# Editing an antibody Fv against a lipoyl-binding domain

The target was a lipoyl-binding domain-containing protein from Alphaproteobacteria.

Target sequence: MATRIVVPQLGNEITEAEVTEFHVAVGDTVVEGDAVATITTTKMAVEIETPENGEIASVDVEEGSIVKIGTTLCTLS

Starting Fv, heavy chain (HC) and light chain (LC), each numbered sequentially: VH: QVQLVQSGAEVKKPGASVKVSCKAFGYTFTDSLSHWVRQAPGQGLEWVGWIDNDTGSTNYAQKFQGRVTMTRDTSISTAYMELSRLRSDDTAVYYCARVETGKGYMDIWGQGTMVTVSS VL: DIQMTQSPSSVSASVGDRVTIACRASESVFKRLNWYQQRPGKAPQLLIYAASNLQSGVPSRFSGSGSGTDFTLTINSLQPEDFATYYCQQARTVPLTFGGGTKLEIK

Co-folded model of the target and the binder:
């Protein structure tokens, strides 16, 4: 069963963000709270943290893409 | 200098096991993963799996699940791959390769270990 | 699993020629695509990572391009040491997968 790391709710008016950078690659081990990506809105940059321990099994969006709330950024195994 | 040195060639009977070693030199072993890739004679490259050299966590390609075990000994900067219940189609050169944490590519490769499985 | 298809499977060329090798993924791998060179009897060596970045020490006659599903390795002005087999490899998701290889032979 794979855990998905998603774009969280960022505020009432924010519906999308740009994926600026991934800090992880497939094979990396992460622990709860580790930053996996930076996303940027018109107002701020936000570091997205993994909600649990695991290994990065896939990267699910491209850096530079515009993504909506709830979009899967990467998947843990 | 940065390099990976693998153990020597092995000849095995079907049903046996083989354990290949891969010793790292010239870099911090625990800042990396060890990947294993095999190549049957005259064939292409096939990913076997990886081990995270820091945590010991592993991921194996499905076709090897249950027959492969990857380990490492951080005190001597060495990764191991053991393949059990060998059969003739496991005959291949087995490579280890480094992937630095945060990178998605195999930038240093061992010289390869020929494993021959024959009756 | 993401399947990687290379073409051609082999090519004959002369020193000084320009050669292109194609790699196609069965689904998008974004730019997470690597190229390796394997000379006869030797281990593979990284040439290009993330579709277009040359690894340190790789001559500038090598270049990579593409994103998504379609990728190209180009070798300008072939040298004798370039006669080898070339593999693409996707790094988007496990299991990691390689193309079937393209053997570049001297004409």
């Amino acid at each position: 069963m794979a855990t998905r790391i998603v774009v969280p709710q960022l505020g009432n008016e924010i519906t999308e963000a740009e994926v600026t950078e991934f800090h992880v690659a497939v094979g990396d081990t992460v622990v709860e709270g580790d930053a996996v990506a930076t996303i940027t809105t018109t107002k701020m940059a936000v570091e997205i943290e993994t909600p649990e321990n695991g290994e990065i099994a896939s990267v699910d969006v491209e850096e530079g893409s515009i993504v909506k709330i709830g979009t899967t950024l990467c998947t843990l195994s | 200098q940065v390099q990976l040195v693998q153990s020597g060639a092995e000849v095995k009977k079907p049903g046996a096991s083989v354990k290949v070693s891969c010793k790292a030199f010239g870099y911090t072993f625990t800042d990396s993963l060890s990947h294993w890739v095999r190549q049957a004679p005259g064939q292409g490259l096939e990913w076997v799996g990886w081990i995270d050299n820091d945590t010991g966590s592993t991921n194996y390609a499905q076709k090897f699940q249950g027959r492969v075990t990857m380990t490492r000994d951080t005190s001597i900067s060495t990764a191991y791959m053991e393949l059990s219940r060998l059969r003739s189609d496991d005959t291949a050169v087995y490579y280890c390769a480094r992937v630095e944490t945060g990178k998605g590519y195999m930038d240093i490769w061992g010289q390869g270990t020929m494993v021959t499985v024959s009756s | 699993d993401i399947q990687m298809t290379q073409s051609p499977s082999s090519v004959s060329a002369s020193v000084g020629d320009r050669v292109t090798i194609a790699c196609r993924a069965s689904e998008s791998v974004f730019k997470r695509l690597n190229w390796y060179q394997q000379r006869p009897g030797k281990a593979p060596q990284l040439l290009i990572y993330a579709a277009s970045n040359l690894q340190s020490g790789v001559p500038s006659r090598f270049s990579g391009s593409g994103s998504g599903t379609d990728f190209t390795l180009t070798i300008n002005s072939l040298q004798p040491e370039d006669f080898a087999t070339y593999y693409c490899q996707q790094a988007r998701t496990v299991p990691l997968t390689f193309g079937g290889g393209t053997k570049l032979e001297i004409k």

Every structure and binding outcome here came from computation, and nothing was measured.

## The light-chain loops and CDR-H2

The first candidate was HC T55Q + LC F30N + LC R32L. HC Thr55 had rested against target Thr29, LC Phe30 against target Asp60, Val61 and Glu62, and LC Arg32 against target Val59. The modelled interface deteriorated sharply from the starting design. No reliable pose emerged, so the loss of the broad aromatic contact was only one possible cause.

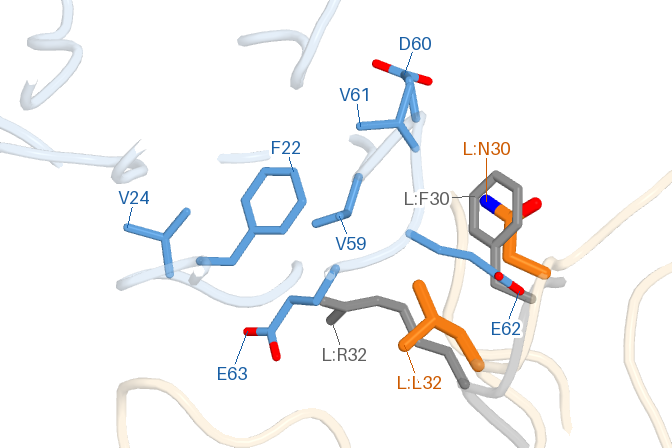
LC F30N + LC R32L near target Val59, Asp60, Val61 and Glu62, with old side chains in gray, new ones in orange and target residues in blue. Each close-up shows one of several predicted models, with close polar atoms joined by dashes; some don't hold up in repeat predictions, and the text doesn't count them.

HC S57D + LC R92N changed two polar residues. HC Ser57 had hydrogen-bonded to target Glu55, while LC Arg92 had hydrogen-bonded to the backbone of target Val59 and formed a salt bridge with Asp60. This candidate was far inferior by the score and could not be placed with confidence. Both edits made the binder more negative beside acidic target residues, probably a poor match.

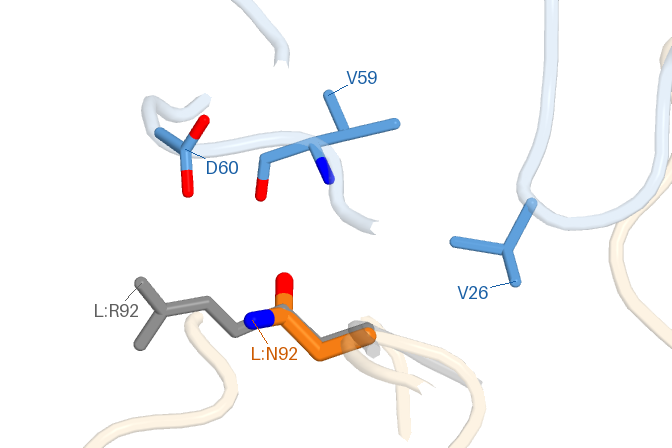
LC R92N beside target Val26, Val59 and Asp60.

## CDR-H3 and CDR-L3

HC G102R gave a side chain to a glycine whose backbone hydrogen-bonded to target Asp28. The edit was predicted to boost binding, and this candidate became the running best. HC Arg102 kept that bond, lay against target His23 and hydrogen-bonded to its backbone. The long side chain apparently reached a new patch without giving up the old one.

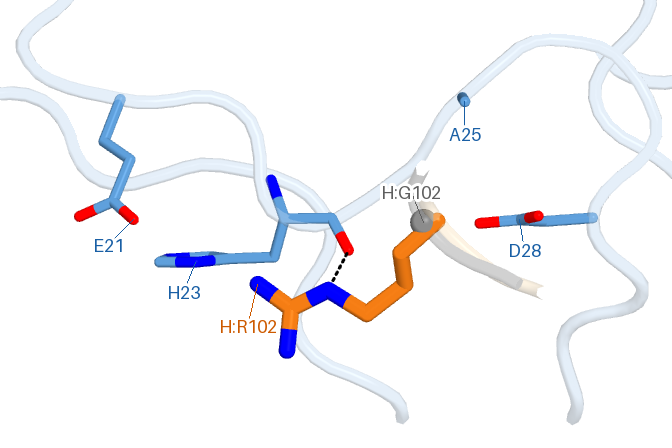
HC G102R with target Glu21, His23, Ala25 and Asp28.

HC V99T altered a valine that had no consistent contact with the target. The score was essentially unmoved, and the edit was set aside. Threonine, similar in size and shape, made no lasting contact either.

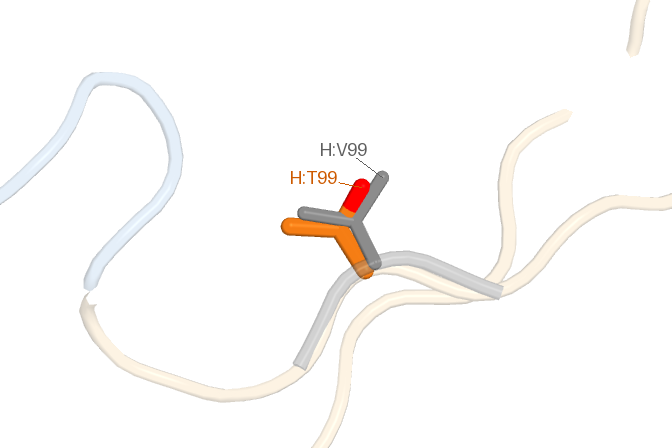
HC V99T, with no target residue near enough to draw.

Next came HC G104Y + LC T93S. HC Gly104 had only grazed target Ala25, whereas LC Thr93 had hydrogen-bonded to the backbone of target Ala57 and leaned on Ser58. The pair was predicted to diminish binding greatly, and the pose became uncertain. There may have been no room for a tyrosine ring in place of glycine, though either edit could have contributed.

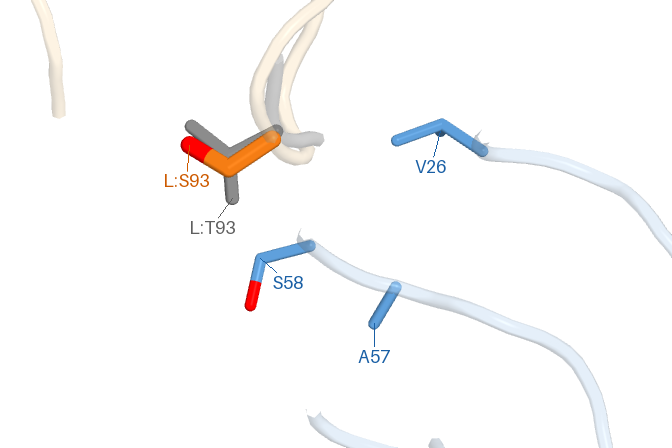
LC T93S near target Val26, Ala57 and Ser58.

HC T101K + LC T93M replaced the same LC threonine, at target Ala57 and Ser58, along with HC Thr101, which brushed target Asp28. The modelled interface improved, and both edits joined the running best. LC Met93 kept the Ser58 contact but lost the hydrogen bond, and HC Lys101 still only brushed Asp28. Better packing by methionine or extra positive charge near an acidic surface could have helped, but the contacts did not settle which.

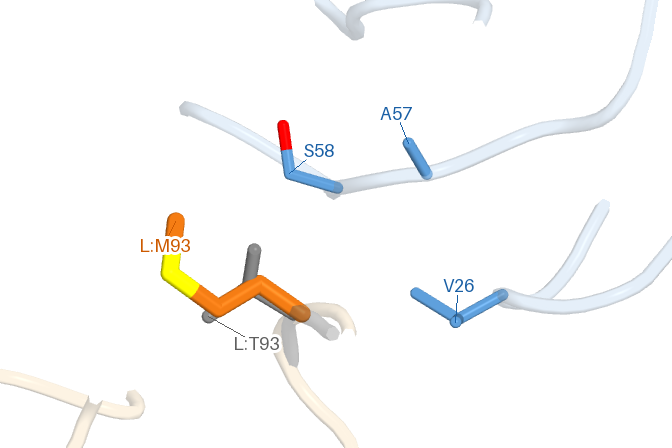
LC T93M near target Val26, Ala57 and Ser58.

HC V99T was then tried on this new background, where the valine still lacked a stable target contact. The candidate came out about level with the running best and was not kept. Again, threonine did not engage the target.

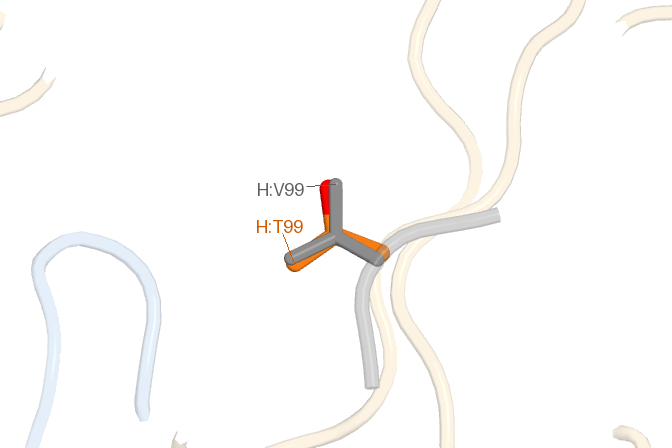
HC V99T, with no target residue within drawing distance.

## Around target Val59 and Ala25

HC T55V + LC F30N + LC R32T revisited HC Thr55 on target Thr29, LC Phe30 on target Asp60 through Glu62, and LC Arg32 on target Val59. By the score, it was far inferior. HC Val55 still met Thr29, and HC Ser57 gained a hydrogen bond to that residue. However, LC Asn30 reached only Glu62 and LC Thr32 had no regular contact, suggesting that the shorter light-chain residues left too much surface uncovered.

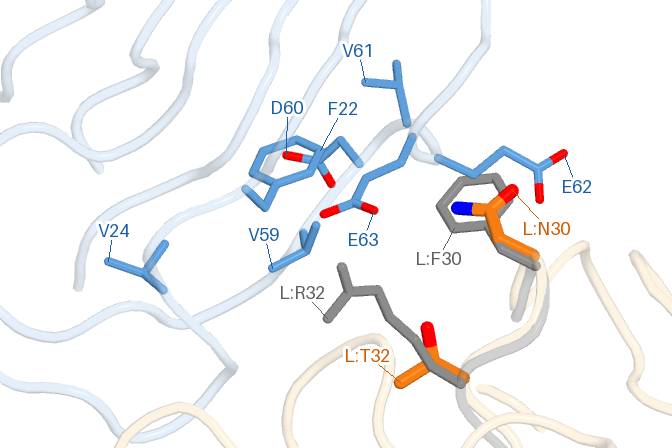
LC F30N + LC R32T facing target Phe22, Val24 and Val59 through Glu63.

HC G104K changed only the glycine that skimmed target Ala25. The modelled interface deteriorated severely, leaving no trustworthy pose. Taken with the earlier tyrosine candidate, this suggested that the site lacked space for a large side chain, or that the loop needed a backbone shape that glycine adopts most easily.

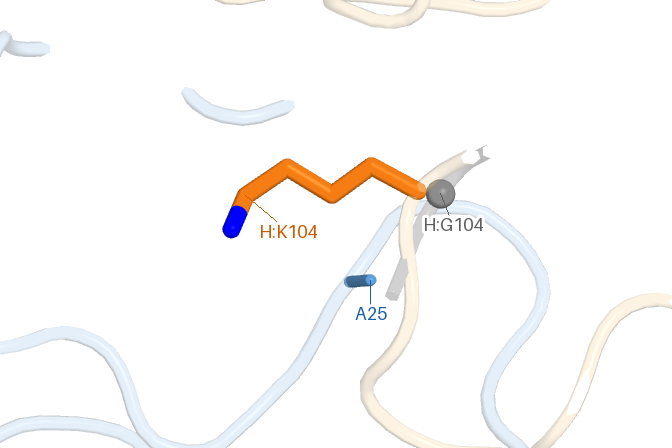
HC G104K next to target Ala25.

LC R92L removed the arginine that bonded to the backbone of target Val59 and paired with Asp60. This single edit was predicted to diminish binding drastically, and no dependable pose was found. Leucine's side chain can form neither a salt bridge nor a hydrogen bond, so the arginine's charge and reach probably anchored this region. Asparagine had lacked that charge and reach too.

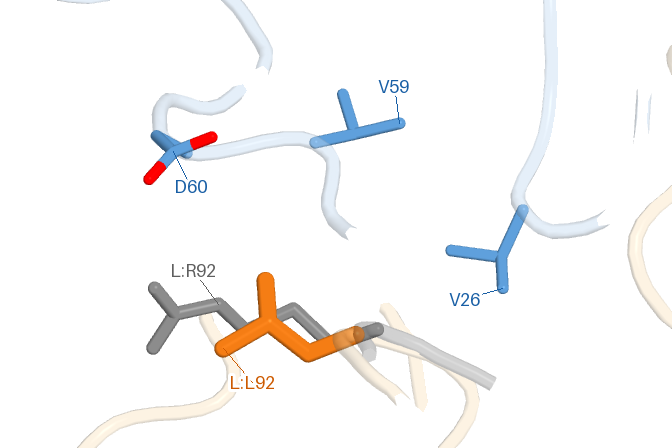
LC R92L beside target Val26, Val59 and Asp60.

In LC F30Y + LC L96E, the original phenylalanine covered target Asp60 through Glu62, and the leucine lightly touched target Val26. The result was far inferior by the score. Yet LC Tyr30 kept the ring's contacts, added target Val59 and hydrogen-bonded to the backbone of Asp60, while LC Glu96 remained at the edge of Val26. The contacts did not explain the loss. One possibility was the cost of burying a negative charge in nonpolar surroundings.

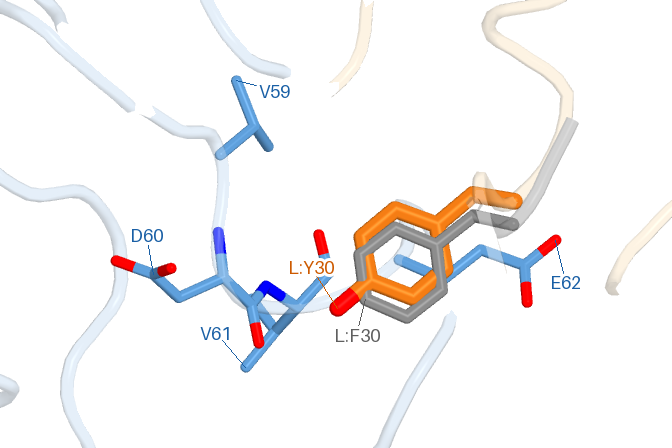
LC F30Y against target Val59, Asp60, Val61 and Glu62.

## CDR-H2 and the loops across the interface

HC N59M replaced an asparagine in marginal contact with target Glu55 and Ser77. Predicted binding hardly changed, and the running best stood. HC Met59 grazed only Ser77, so the position was probably too peripheral to matter much.

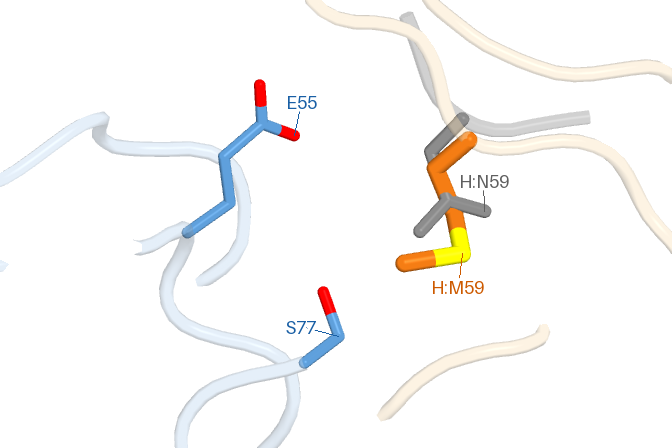
HC N59M near target Glu55 and Ser77.

HC D52N + HC V99T + LC R32L spanned both chains. HC Asp52 had hydrogen-bonded to target Thr29, HC Val99 had no persistent contact, and LC Arg32 lay against target Val59. The candidate was superior by the score, and all three edits were carried forward. HC Asn52 kept the hydrogen bond, HC Thr99 stayed uninvolved, and LC Leu32 sat against Val59, which LC Phe30 now reached as well. A snugger nonpolar cluster was a plausible reason, although this candidate alone could not assign the credit.

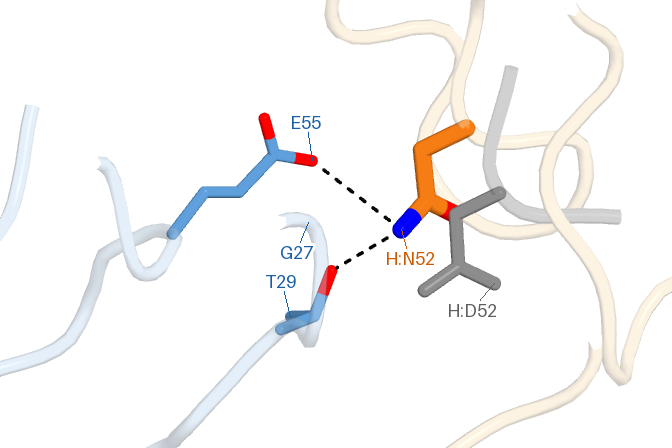
HC D52N with target Gly27, Thr29 and Glu55.

HC N52D reversed one of those edits, at the asparagine bonded to target Thr29. The modelled interface held about steady, and the running best retained asparagine. Aspartate made the same bond, and its closeness to the like-charged target Glu55 carried no clear cost. Since HC V99T had also been neutral on earlier backgrounds, LC R32L became the likeliest source of the preceding gain.

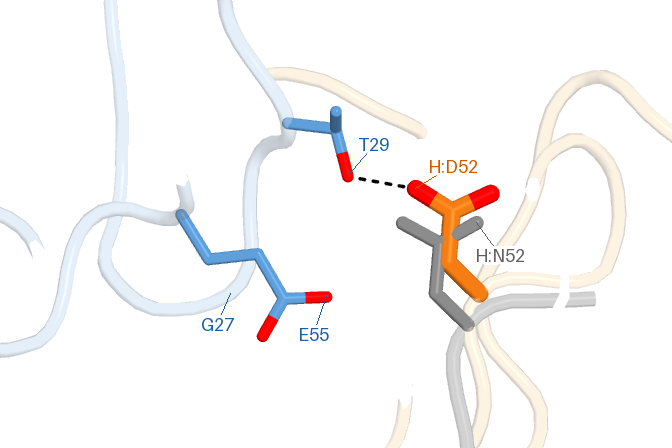
HC N52D with target Gly27, Thr29 and Glu55.

## The CDR3 loops and CDR-L1

HC E100I + LC A91I replaced a glutamate with no sustained target contact and an alanine that just reached target Val26. Together they were predicted to diminish binding. HC Ile100 gained no contact and LC Ile91 still only skimmed Val26, so the contacts offered no explanation. The branched side chains may have disturbed the loops themselves.

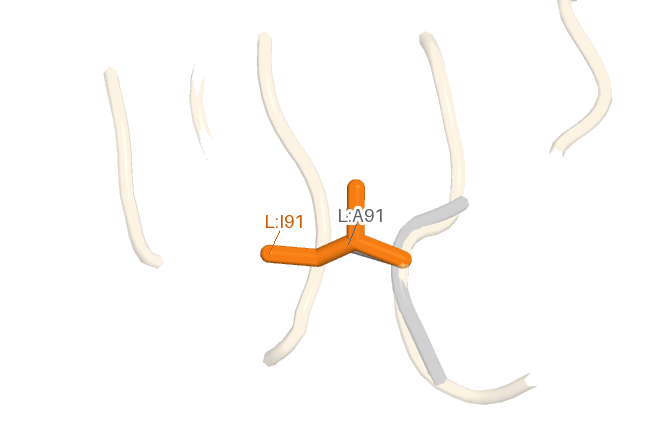
LC A91I, with no target residue close enough to appear.

LC L32K put a positive charge where leucine rested on target Val59. The modelled interface deteriorated, and leucine stayed. Lysine still touched Val59, so the difference probably lay in chemistry: a nonpolar side chain seemed to suit that valine better than a charged one, consistent with the earlier move away from arginine.

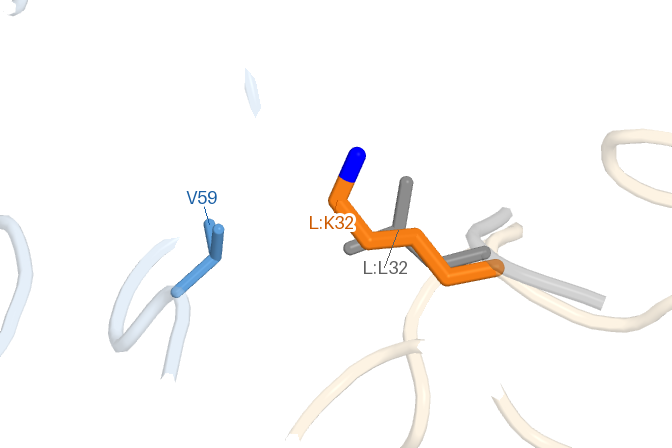
LC L32K against target Val59.

LC R92W + LC M93N changed neighbours in CDR-L3, the arginine that held target Val59 and Asp60 and the methionine that lay on target Ser58. The candidate proved far inferior by the score, and its placement on the target was unreliable. Losing the salt bridge was a likely cause, as with the other replacements of LC Arg92, though LC Asn93 may have added to the cost.

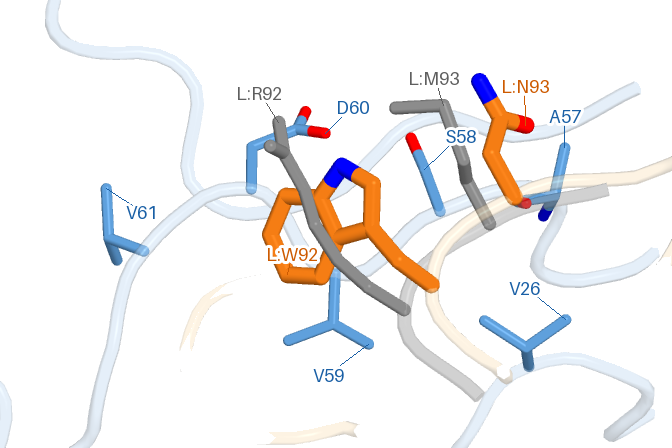
LC R92W + LC M93N alongside target Val26 and Ala57 through Val61.

LC F30N, previously seen only in combinations, removed the ring that now spanned target Val59 through Glu62. On its own it was predicted to diminish binding steeply. LC Asn30 retained only Glu62, suggesting that a small polar side chain could not replace the broad aromatic surface. This edit may well have hurt both earlier candidates that contained it, masking any benefit of LC R32L in the first.

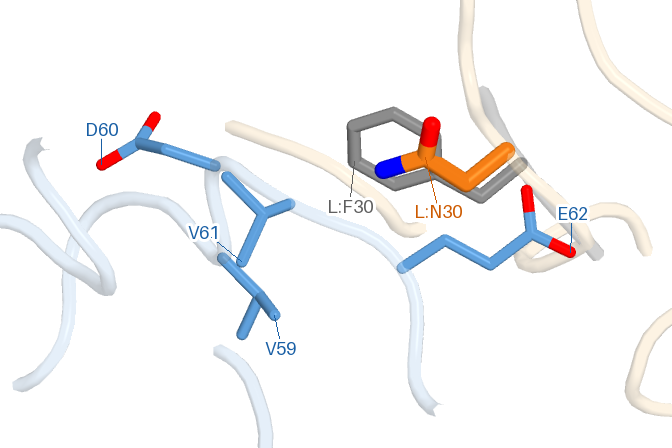
LC F30N against target Val59, Asp60, Val61 and Glu62.

## The whole interface

The best design overall carried HC D52N + HC V99T + HC T101K + HC G102R + LC R32L + LC T93M. It was far superior to the start by the score, and its interface was predicted with confidence.

Final sequence: VH: QVQLVQSGAEVKKPGASVKVSCKAFGYTFTDSLSHWVRQAPGQGLEWVGWINNDTGSTNYAQKFQGRVTMTRDTSISTAYMELSRLRSDDTAVYYCARTEKRKGYMDIWGQGTMVTVSS VL: DIQMTQSPSSVSASVGDRVTIACRASESVFKLLNWYQQRPGKAPQLLIYAASNLQSGVPSRFSGSGSGTDFTLTINSLQPEDFATYYCQQARMVPLTFGGGTKLEIK

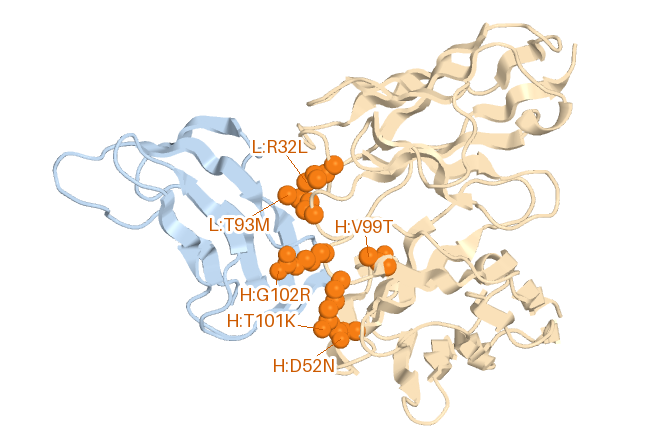
The whole final complex, with the target in pale blue, the binder in pale orange and side chains that differ from the start as orange spheres.

The predictions favored a light chain that closely followed the target from Ala57 to Glu62. They called for arginine at LC 92, to pair with target Asp60 and bond to the backbone of Val59, and a broad ring such as phenylalanine at LC 30. Nonpolar leucine at LC 32 suited target Val59. LC Met93 on target Ser58 was favored together with HC Lys101, though their effects were never separated, and the unedited LC Val94 made a backbone hydrogen bond with target Ala57.

On the heavy chain, the predictions favored arginine at 102, long enough to reach target His23 while its backbone held Asp28. Either asparagine or aspartate at HC 52 could bond to target Thr29. HC Leu33 and Trp50 covered the patch at target Val26 and Gly27, HC Thr55 met target Thr29, and HC Ser57 bonded to target Glu55, but none of these was tested alone.

The clearest changes to avoid were replacing LC Arg92, shrinking LC Phe30 to a small polar residue, putting a large side chain at HC Gly104 and, less severely, returning a positive charge to LC 32. New acidic residues at HC 57 or LC 96 and isoleucines at HC 100 and LC 91 also appeared in disfavored candidates, although only in combined edits.